Nanobody mutations at the BRCT domain of a bacterial DNA ligase

A lone tyrosine marked the binding site on the target, the BRCT domain of DNA ligase from Corynebacterium urealyticum. It lay beside a patch of leucine, valine and proline residues bordered by charged side chains. All structures and outcomes were computed rather than measured, so every statement about binding is a prediction drawn from a modelled interface.

Target sequence: IQADLLAGLSIVVTGTLEDFDRSSAKEAIESRGGKATGSVSKKTDYLVAGAKAGSKLTKAEELGIPVLDEAGFHKLLSEGPGKGDAEED

Starting nanobody: QWQLVESGGGLVQAGGSLRLSCTASGFSSDDRNEGWYRQTAGNEREWVAFILGGGNTFYADSVKGRFTISRDNAKNTVYLQMNSLKPEDTAVYYCATRLLYGDDREFYWGQGTPVTVSS

Here is the predicted structure of the unmutated complex.
Amino acid sequence: IQADLLAGLSIVVTGTLEDFDRSSAKEAIESRGGKATGSVSKKTDYLVAGAKAGSKLTKAEELGIPVLDEAGFHKLLSEGPGKGDAEED
Amino acid sequence: QWQLVESGGGLVQAGGSLRLSCTASGFSSDDRNEGWYRQTAGNEREWVAFILGGGNTFYADSVKGRFTISRDNAKNTVYLQMNSLKPEDTAVYYCATRLLYGDDREFYWGQGTPVTVSS
Repeated sequence: IQADLLAGLSIVVTGTLEDFDRSSAKEAIESRGGKATGSVSKKTDYLVAGAKAGSKLTKAEELGIPVLDEAGFHKLLSEGPGKGDAEED
Repeated sequence: QWQLVESGGGLVQAGGSLRLSCTASGFSSDDRNEGWYRQTAGNEREWVAFILGGGNTFYADSVKGRFTISRDNAKNTVYLQMNSLKPEDTAVYYCATRLLYGDDREFYWGQGTPVTVSS
């Protein structure tokens, strides 16, 4: 696990995921240096929306926050947000 | 260069239907969310519907049950089926896409397609 893969990212998980419960989703984010938070704000980098993702999804759209489904969450956990944010050069 | 091309707008009587289309080309990644927004004169753009990369769909409360978003990946086209239209649905409708990864996670917007619903 790359401990810095999600460094600096604030991620909200809402609704029900197939491969994660609340605890395992939080651990997956935090073990990679991310911050698992409960509320969507302007500082939120991603909302992960599972089944029954309701009012937080509306807030994410109002604030312009990218929304991932579970497949997108798996990709984020394996590859990070992309090379540009993490590059030193 | 990327493009988002909307079509399908027009004038329709209340209770009628329209189907909007948005065809995307030239984007560097297929990892995108697609959506529709609308705007009336003097107001901010209002979110209407969006579809996630995996096909899950979400709607604003004001259109739920009346509008359906769908995507044809083979044609790179997103549709908004608008049924039971009301005068309040009158707006310019914009297709939008957002890249999910990388430095550029901003929205990309089409030119807009006007919809007028007469009473």

Residues were numbered sequentially along each chain, not by an antibody scheme. All mutations were in the binder, and the starting nanobody was the first running best.

For aspartate 31 to glutamine with asparagine 33 to tryptophan, predicted binding was greatly weakened relative to the running best. In CDR1, Asp31 had formed a salt bridge with target Lys75, and Asn33 had hydrogen bonded to the backbone of target Val67. The mutant could not be placed reliably, perhaps because it lost a charge and put a bulky ring where a small amide had fitted.

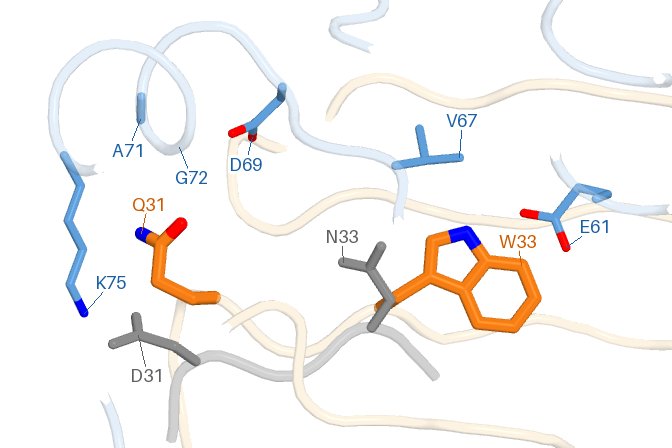
Aspartate 31 to glutamine and asparagine 33 to tryptophan near target Val67 and Lys75, with old side chains gray, new ones orange and target residues blue. Each close-up shows one of several predicted models, with close polar atoms joined by dashes; the description keeps to bonds found in a majority of the models.

With asparagine 33 changed to histidine and glycine 102 to serine, binding was expected to be poorer. His33 hydrogen bonded to target Glu61 instead of Val67. In CDR3, Ser102 only grazed target Pro81, with which glycine had shared a backbone hydrogen bond, and binder Arg105 lost its hydrogen bond to target Tyr46. New CDR2 contacts apparently did not compensate.

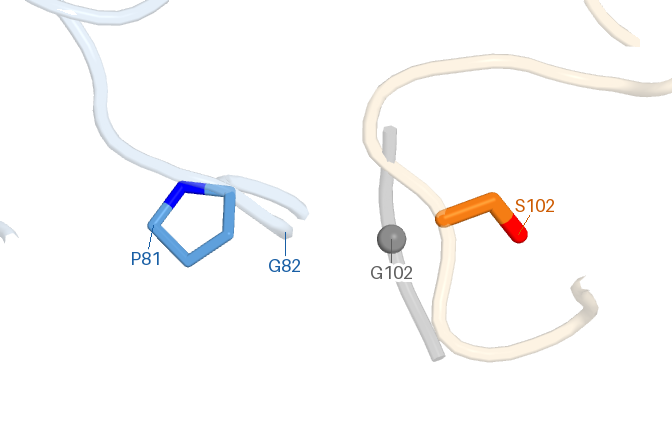
Glycine 102 to serine beside target Pro81 and Gly82.

Leucine 52 to arginine with glycine 54 to asparagine left the nanobody a much weaker predicted binder, with no dependable pose. In CDR2, Leu52 had rested on target Val67 and Asp69, and the Gly54 backbone had hydrogen bonded to that aspartate. Larger side chains may not have fitted so close to the target.

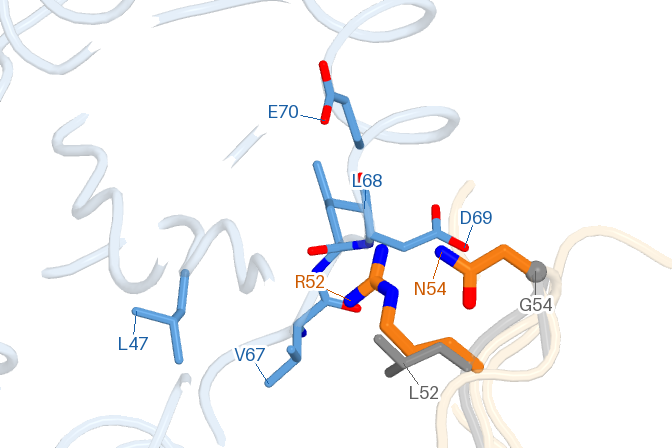
Leucine 52 to arginine and glycine 54 to asparagine, overlaid on the earlier pose near target Val67 and Asp69.

The modelled interaction suffered severely from asparagine 33 to aspartate with phenylalanine 58 to aspartate. Asn33 had bonded to the target Val67 backbone, and Phe58 in CDR2 had covered target Leu57. No reliable pose emerged. Carboxylates probably suited neither a hydrophobic patch nor the neighborhood of target Glu61 and Asp69.

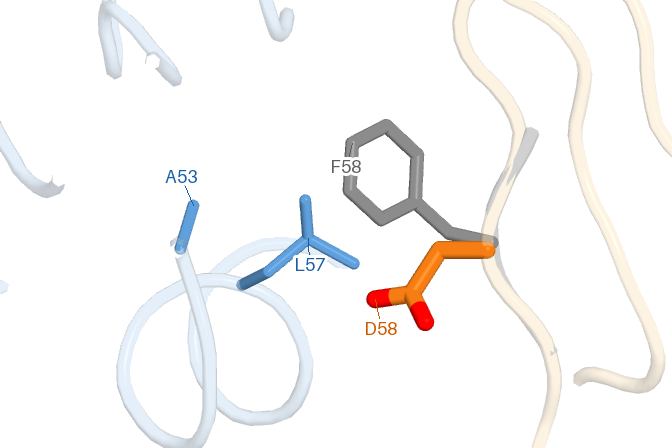
Phenylalanine 58 to aspartate, overlaid on the earlier pose near target Ala53 and Leu57.

The mutant combining phenylalanine 50 to isoleucine and arginine 98 to serine lost much of its predicted affinity. Phe50 in CDR2 had lain against target Glu61 and Val67, while Arg98 in CDR3 had contacted target Pro66 and hydrogen bonded to the Gly64 backbone. The smaller replacements plausibly could not reach these partners, although their placement was uncertain.

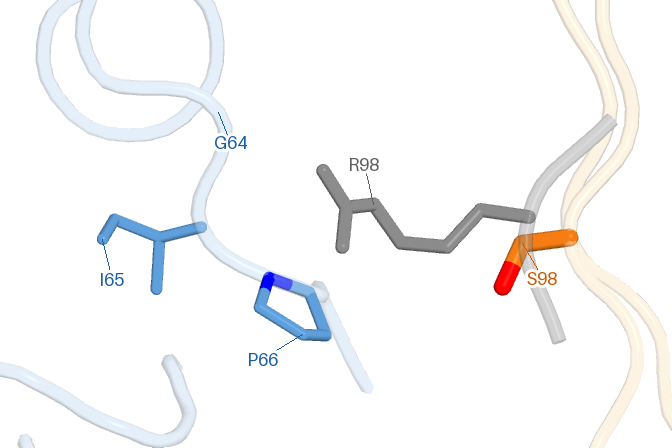
Arginine 98 to serine, overlaid on the earlier pose near target Gly64, Ile65 and Pro66.

For leucine 100 to lysine with arginine 105 to methionine, computed binding was sharply weakened. Both CDR3 residues had hydrogen bonded to target Tyr46, Leu100 through its backbone while its side chain met target Leu68. The mutant had no trustworthy pose, possibly because lysine brought charge to a hydrophobic surface and methionine lacked arginine's hydrogen bond donors.

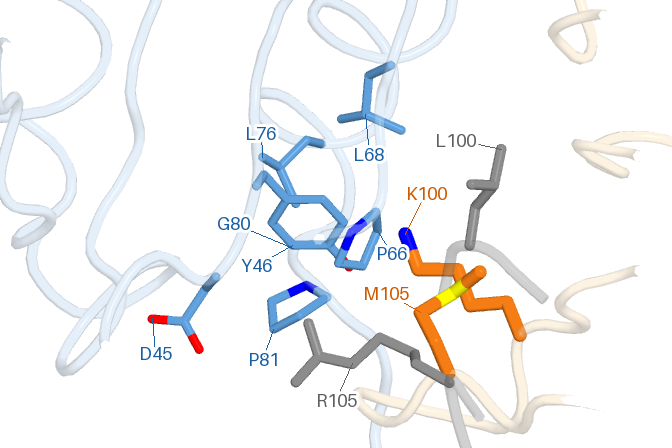
Leucine 100 to lysine and arginine 105 to methionine, overlaid on the earlier pose near target Tyr46 and Leu68.

With asparagine 33 changed to arginine and tyrosine 101 to valine, binding was expected to be far poorer. Tyr101 in CDR3 had sat in a pocket of target Leu68, Lys75, Leu76 and Pro81, hydrogen bonding to the Gly72 backbone. Valine was probably too small for this space, and arginine too long to reproduce Asn33's bond to target Val67. The new contacts could not be established.

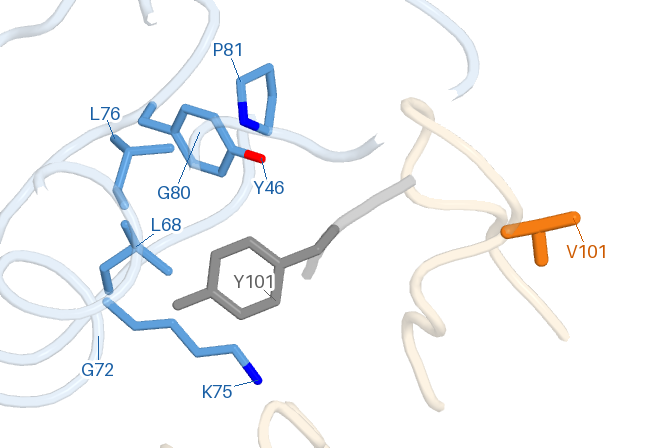
Tyrosine 101 to valine, overlaid on the earlier pose among target Leu68, Lys75, Leu76 and Pro81.

Arginine 98 to histidine with tyrosine 101 to methionine left a weaker predicted binder. His98 kept contact with target Pro66 but lost the hydrogen bond to Gly64. Met101 only brushed the pocket, suggesting that a flexible hydrophobic chain was a poor substitute for a flat ring.

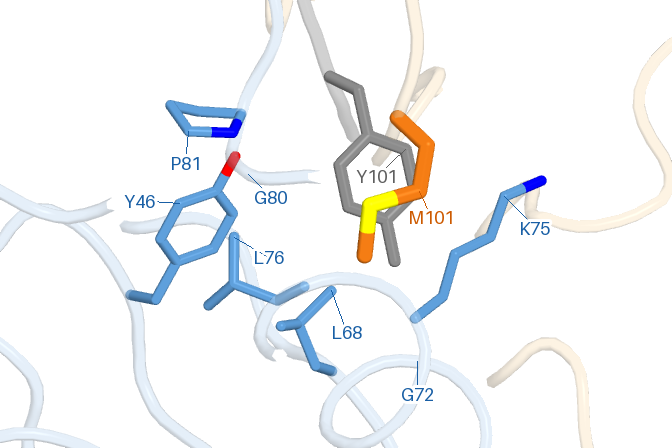
Tyrosine 101 to methionine among target Leu68, Gly72, Leu76 and Gly80.

The modelled interaction suffered greatly from aspartate 31 to glycine with glycine 102 to valine, and no pose was convincing. Gly31 could not keep the salt bridge to target Lys75. A branched valine may also have distorted the loop where Gly102 had bonded to the backbone of target Pro81.

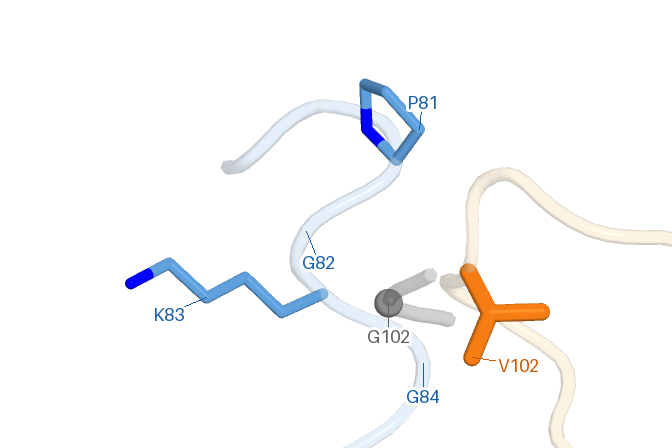
Glycine 102 to valine near target Pro81, Gly82 and Lys83.

The mutant combining tyrosine 101 to lysine and aspartate 103 to threonine lost predicted affinity. Lys101 formed a salt bridge with target Glu79 in place of the ring's pocket contacts, which seemed a poor trade. Asp103 had only skimmed target Gly84 and Asp85, and Thr103 found no steady partner.

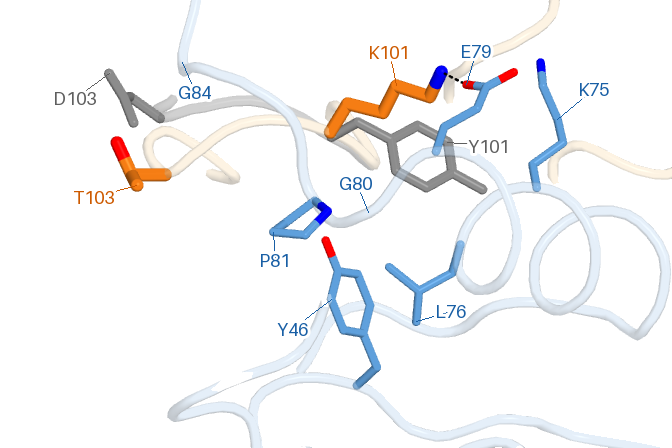
Tyrosine 101 to lysine and aspartate 103 to threonine near target Glu79, Pro81 and Gly84.

For tyrosine 101 to phenylalanine with phenylalanine 107 to arginine, predicted binding improved, and this mutant became the running best. Phe101 kept the pocket contacts and pressed against target Gly72 instead of hydrogen bonding to it, so the hydroxyl appeared dispensable. Binder position 107, in CDR3, touched target Glu61 and Gly64 only lightly before and after. A positive charge near that glutamate may have helped, but neither mutation could be credited alone.

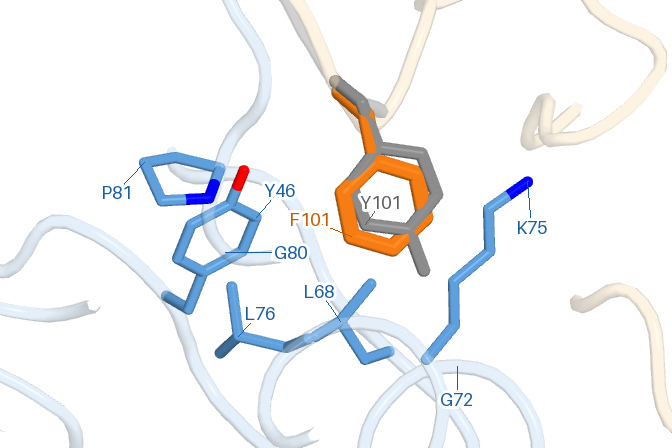
Tyrosine 101 to phenylalanine among target Leu68, Gly72, Lys75, Leu76 and Pro81.

With aspartate 31 changed to asparagine and phenylalanine 101 to tyrosine, binding was expected to be comparable, and the running best was retained. Asn31 exchanged the salt bridge with target Lys75 for a hydrogen bond to target Asp85, while Tyr101 regained its bond to target Gly72. Either ring seemed acceptable, although the two mutations could have offset each other.

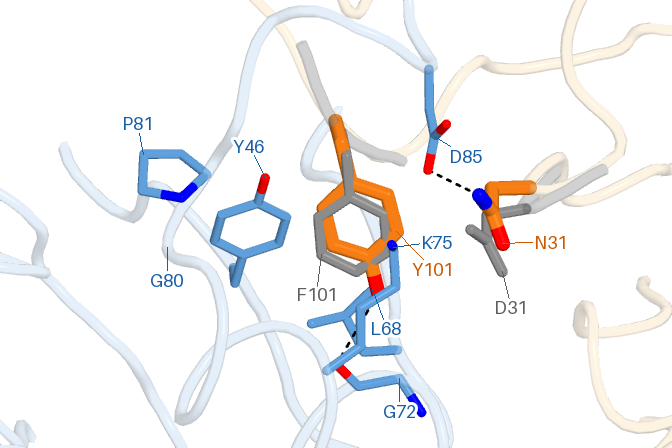
Aspartate 31 to asparagine and phenylalanine 101 to tyrosine near target Gly72, Lys75 and Asp85.

Leucine 100 to phenylalanine with phenylalanine 101 to valine left a far weaker predicted binder that could not be positioned with confidence. Valine again removed the ring from the pocket. A ring one position earlier, where leucine had met target Leu68, apparently could not stand in for it.

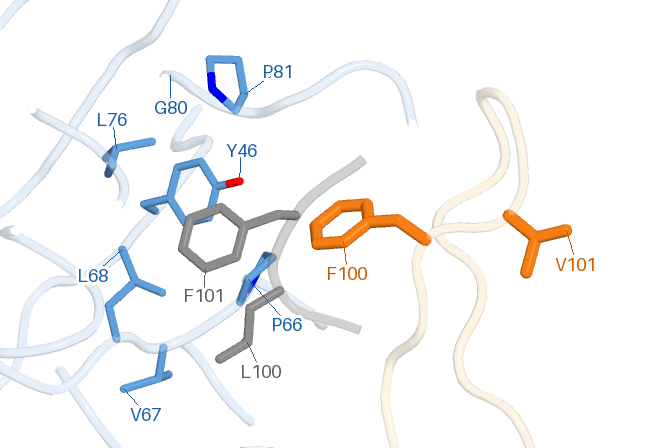
Leucine 100 to phenylalanine and phenylalanine 101 to valine, overlaid on the earlier pose near target Tyr46, Leu68 and Leu76.

The modelled interaction benefited greatly from leucine 52 to glycine with aspartate 103 to arginine, and both were carried forward. Gly52 gave up leucine's contact with target Val67, but binder Gly55 gained a backbone hydrogen bond to target Asp69, and binder Asn56 settled against the same residue. Removing the side chain may have let CDR2 approach more closely. Arg103 lay against target Asp85, whereas aspartate had only grazed the preceding residues, and its charge plausibly suited the target's acidic tail. The two contributions were not separated.

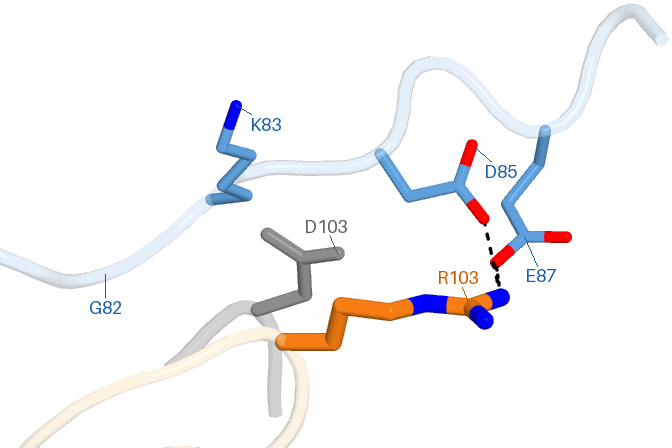
Aspartate 103 to arginine near target Lys83, Asp85 and Glu87.

The mutant combining arginine 98 to isoleucine and arginine 103 to tyrosine lost a great deal of predicted affinity and had no reliable pose. Isoleucine could not supply Arg98's hydrogen bond to the target Gly64 backbone, and tyrosine removed the positive charge beside target Asp85. Either loss could have contributed.

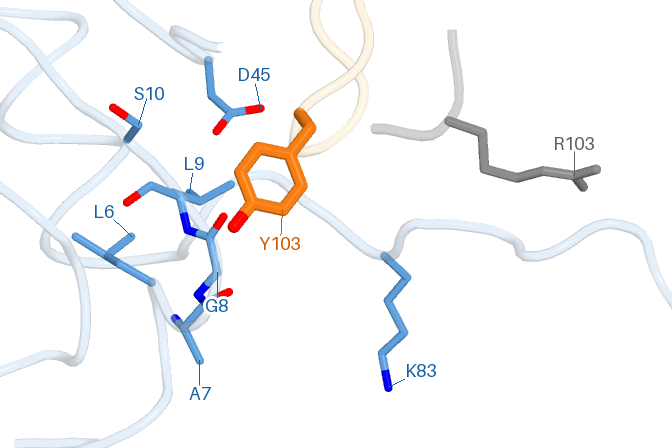
Arginine 103 to tyrosine, overlaid on the earlier pose near target Asp45 and Lys83.

For glycine 54 to aspartate with arginine 105 to phenylalanine, computed binding was greatly weakened, and the pose was uncertain. The Gly54 backbone had bonded to target Asp69, so an aspartate there risked crowding and repulsion. Arg105 had by then only brushed target Tyr46, Pro81 and Gly82, and its contacts explained little.

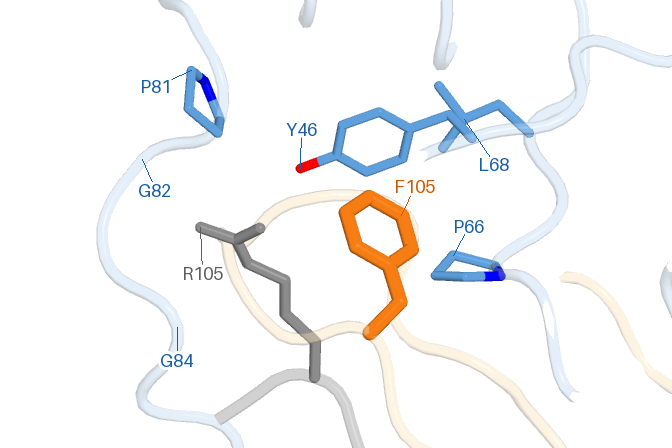
Arginine 105 to phenylalanine near target Tyr46, Pro81 and Gly82.

With aspartate 31 changed to tryptophan and asparagine 56 to lysine, binding was expected to be better, and this mutant became the running best. Trp31 lost the salt bridge to target Lys75 but spread across target Ala71, Gly72 and Lys75. Lys56 kept contact with target Asp69, added a backbone hydrogen bond to it and formed a salt bridge with target Glu18. Broader coverage of the helix, the new charge pair or both could account for the gain.

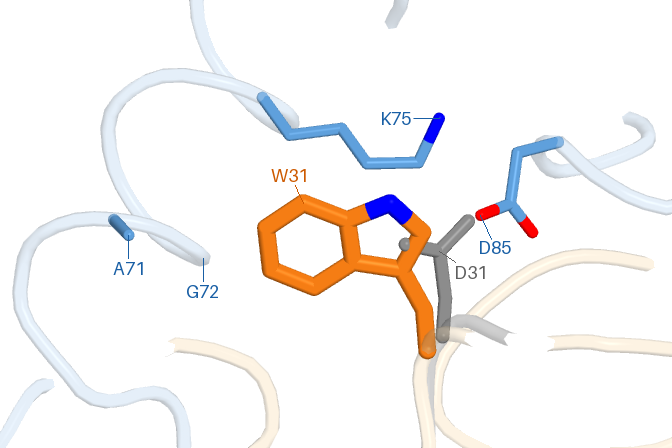
Aspartate 31 to tryptophan beside target Ala71, Gly72 and Lys75.

Serine 28 to arginine with tryptophan 31 to phenylalanine left a roughly equal predicted binder, and neither was kept. Phe31 covered the same target residues as tryptophan, suggesting that a smaller ring could serve. In CDR1, Ser28 had lacked a steady partner, and Arg28 only just reached target Glu88.

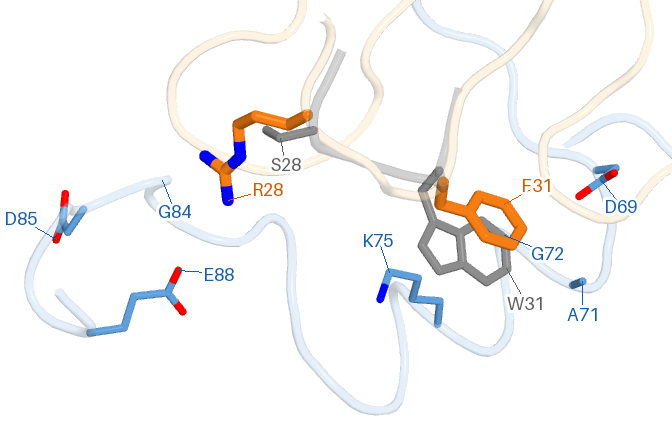
Serine 28 to arginine and tryptophan 31 to phenylalanine near target Ala71, Lys75 and Glu88.

The modelled interaction suffered from tryptophan 31 to asparagine with glycine 52 to leucine. Asn31 still met target Lys75 but no longer Ala71 or Gly72. Leu52 rested on target Val67 and Asp69, yet the binder's framework contacts shifted: Tyr37 lost its hydrogen bond to target Glu61, and Trp47 moved from target Leu57 and Glu61 to Thr58. A local contact may thus have come at the expense of the wider fit.

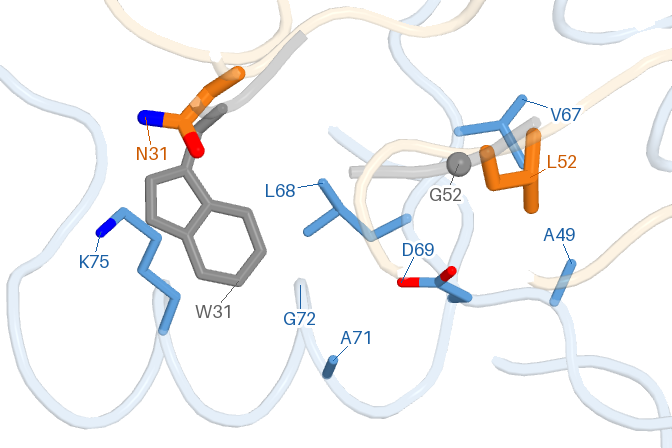
Tryptophan 31 to asparagine and glycine 52 to leucine near target Val67, Asp69, Ala71 and Lys75.

The best design overall carried aspartate 31 to tryptophan, leucine 52 to glycine, asparagine 56 to lysine, tyrosine 101 to phenylalanine, aspartate 103 to arginine and phenylalanine 107 to arginine. It was predicted to bind far better than the starting nanobody. Its interface was modelled with confidence and included a salt bridge from binder Arg107 to target Glu61.

Final sequence: QWQLVESGGGLVQAGGSLRLSCTASGFSSDWRNEGWYRQTAGNEREWVAFIGGGGKTFYADSVKGRFTISRDNAKNTVYLQMNSLKPEDTAVYYCATRLLFGRDRERYWGQGTPVTVSS

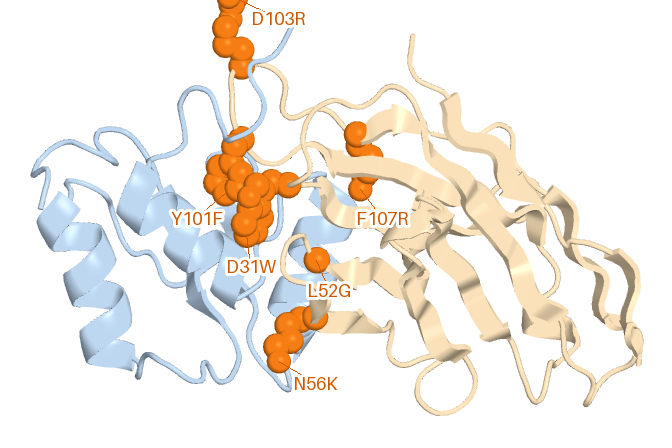
The whole final complex, with the target pale blue, the binder pale orange and side chains that differ from the start as orange spheres.

The predictions favored an aromatic ring at binder position 101, in the pocket of target Leu68, Lys75, Leu76 and Pro81, and another at position 31, against the helix bearing target Ala71 and Gly72. The favored designs also kept hydrophobic Trp47, Phe50, Phe58 and Leu100 over target Leu57, Val67 and Leu68, along with hydrogen bonds from Asn33, Arg98 and Gly102 to the target's backbone. Glycines at binder positions 52, 54 and 55 appeared to suit the approach to target Asp69, and positive side chains at 56, 103 and 107 complemented target Glu18, Asp85 and Glu61.

The predictions disfavored mutants with a nonaromatic residue at binder position 101, a side chain at 54 or 102, an acidic residue at 58, or a replacement for Asn33, Arg98 or Leu100. Because mutations came in pairs, these preferences were inferences. Together they pointed to a binder with rings on the hydrophobic patches, small residues where its loops ran closest to the target, and positive charges along the acidic rim.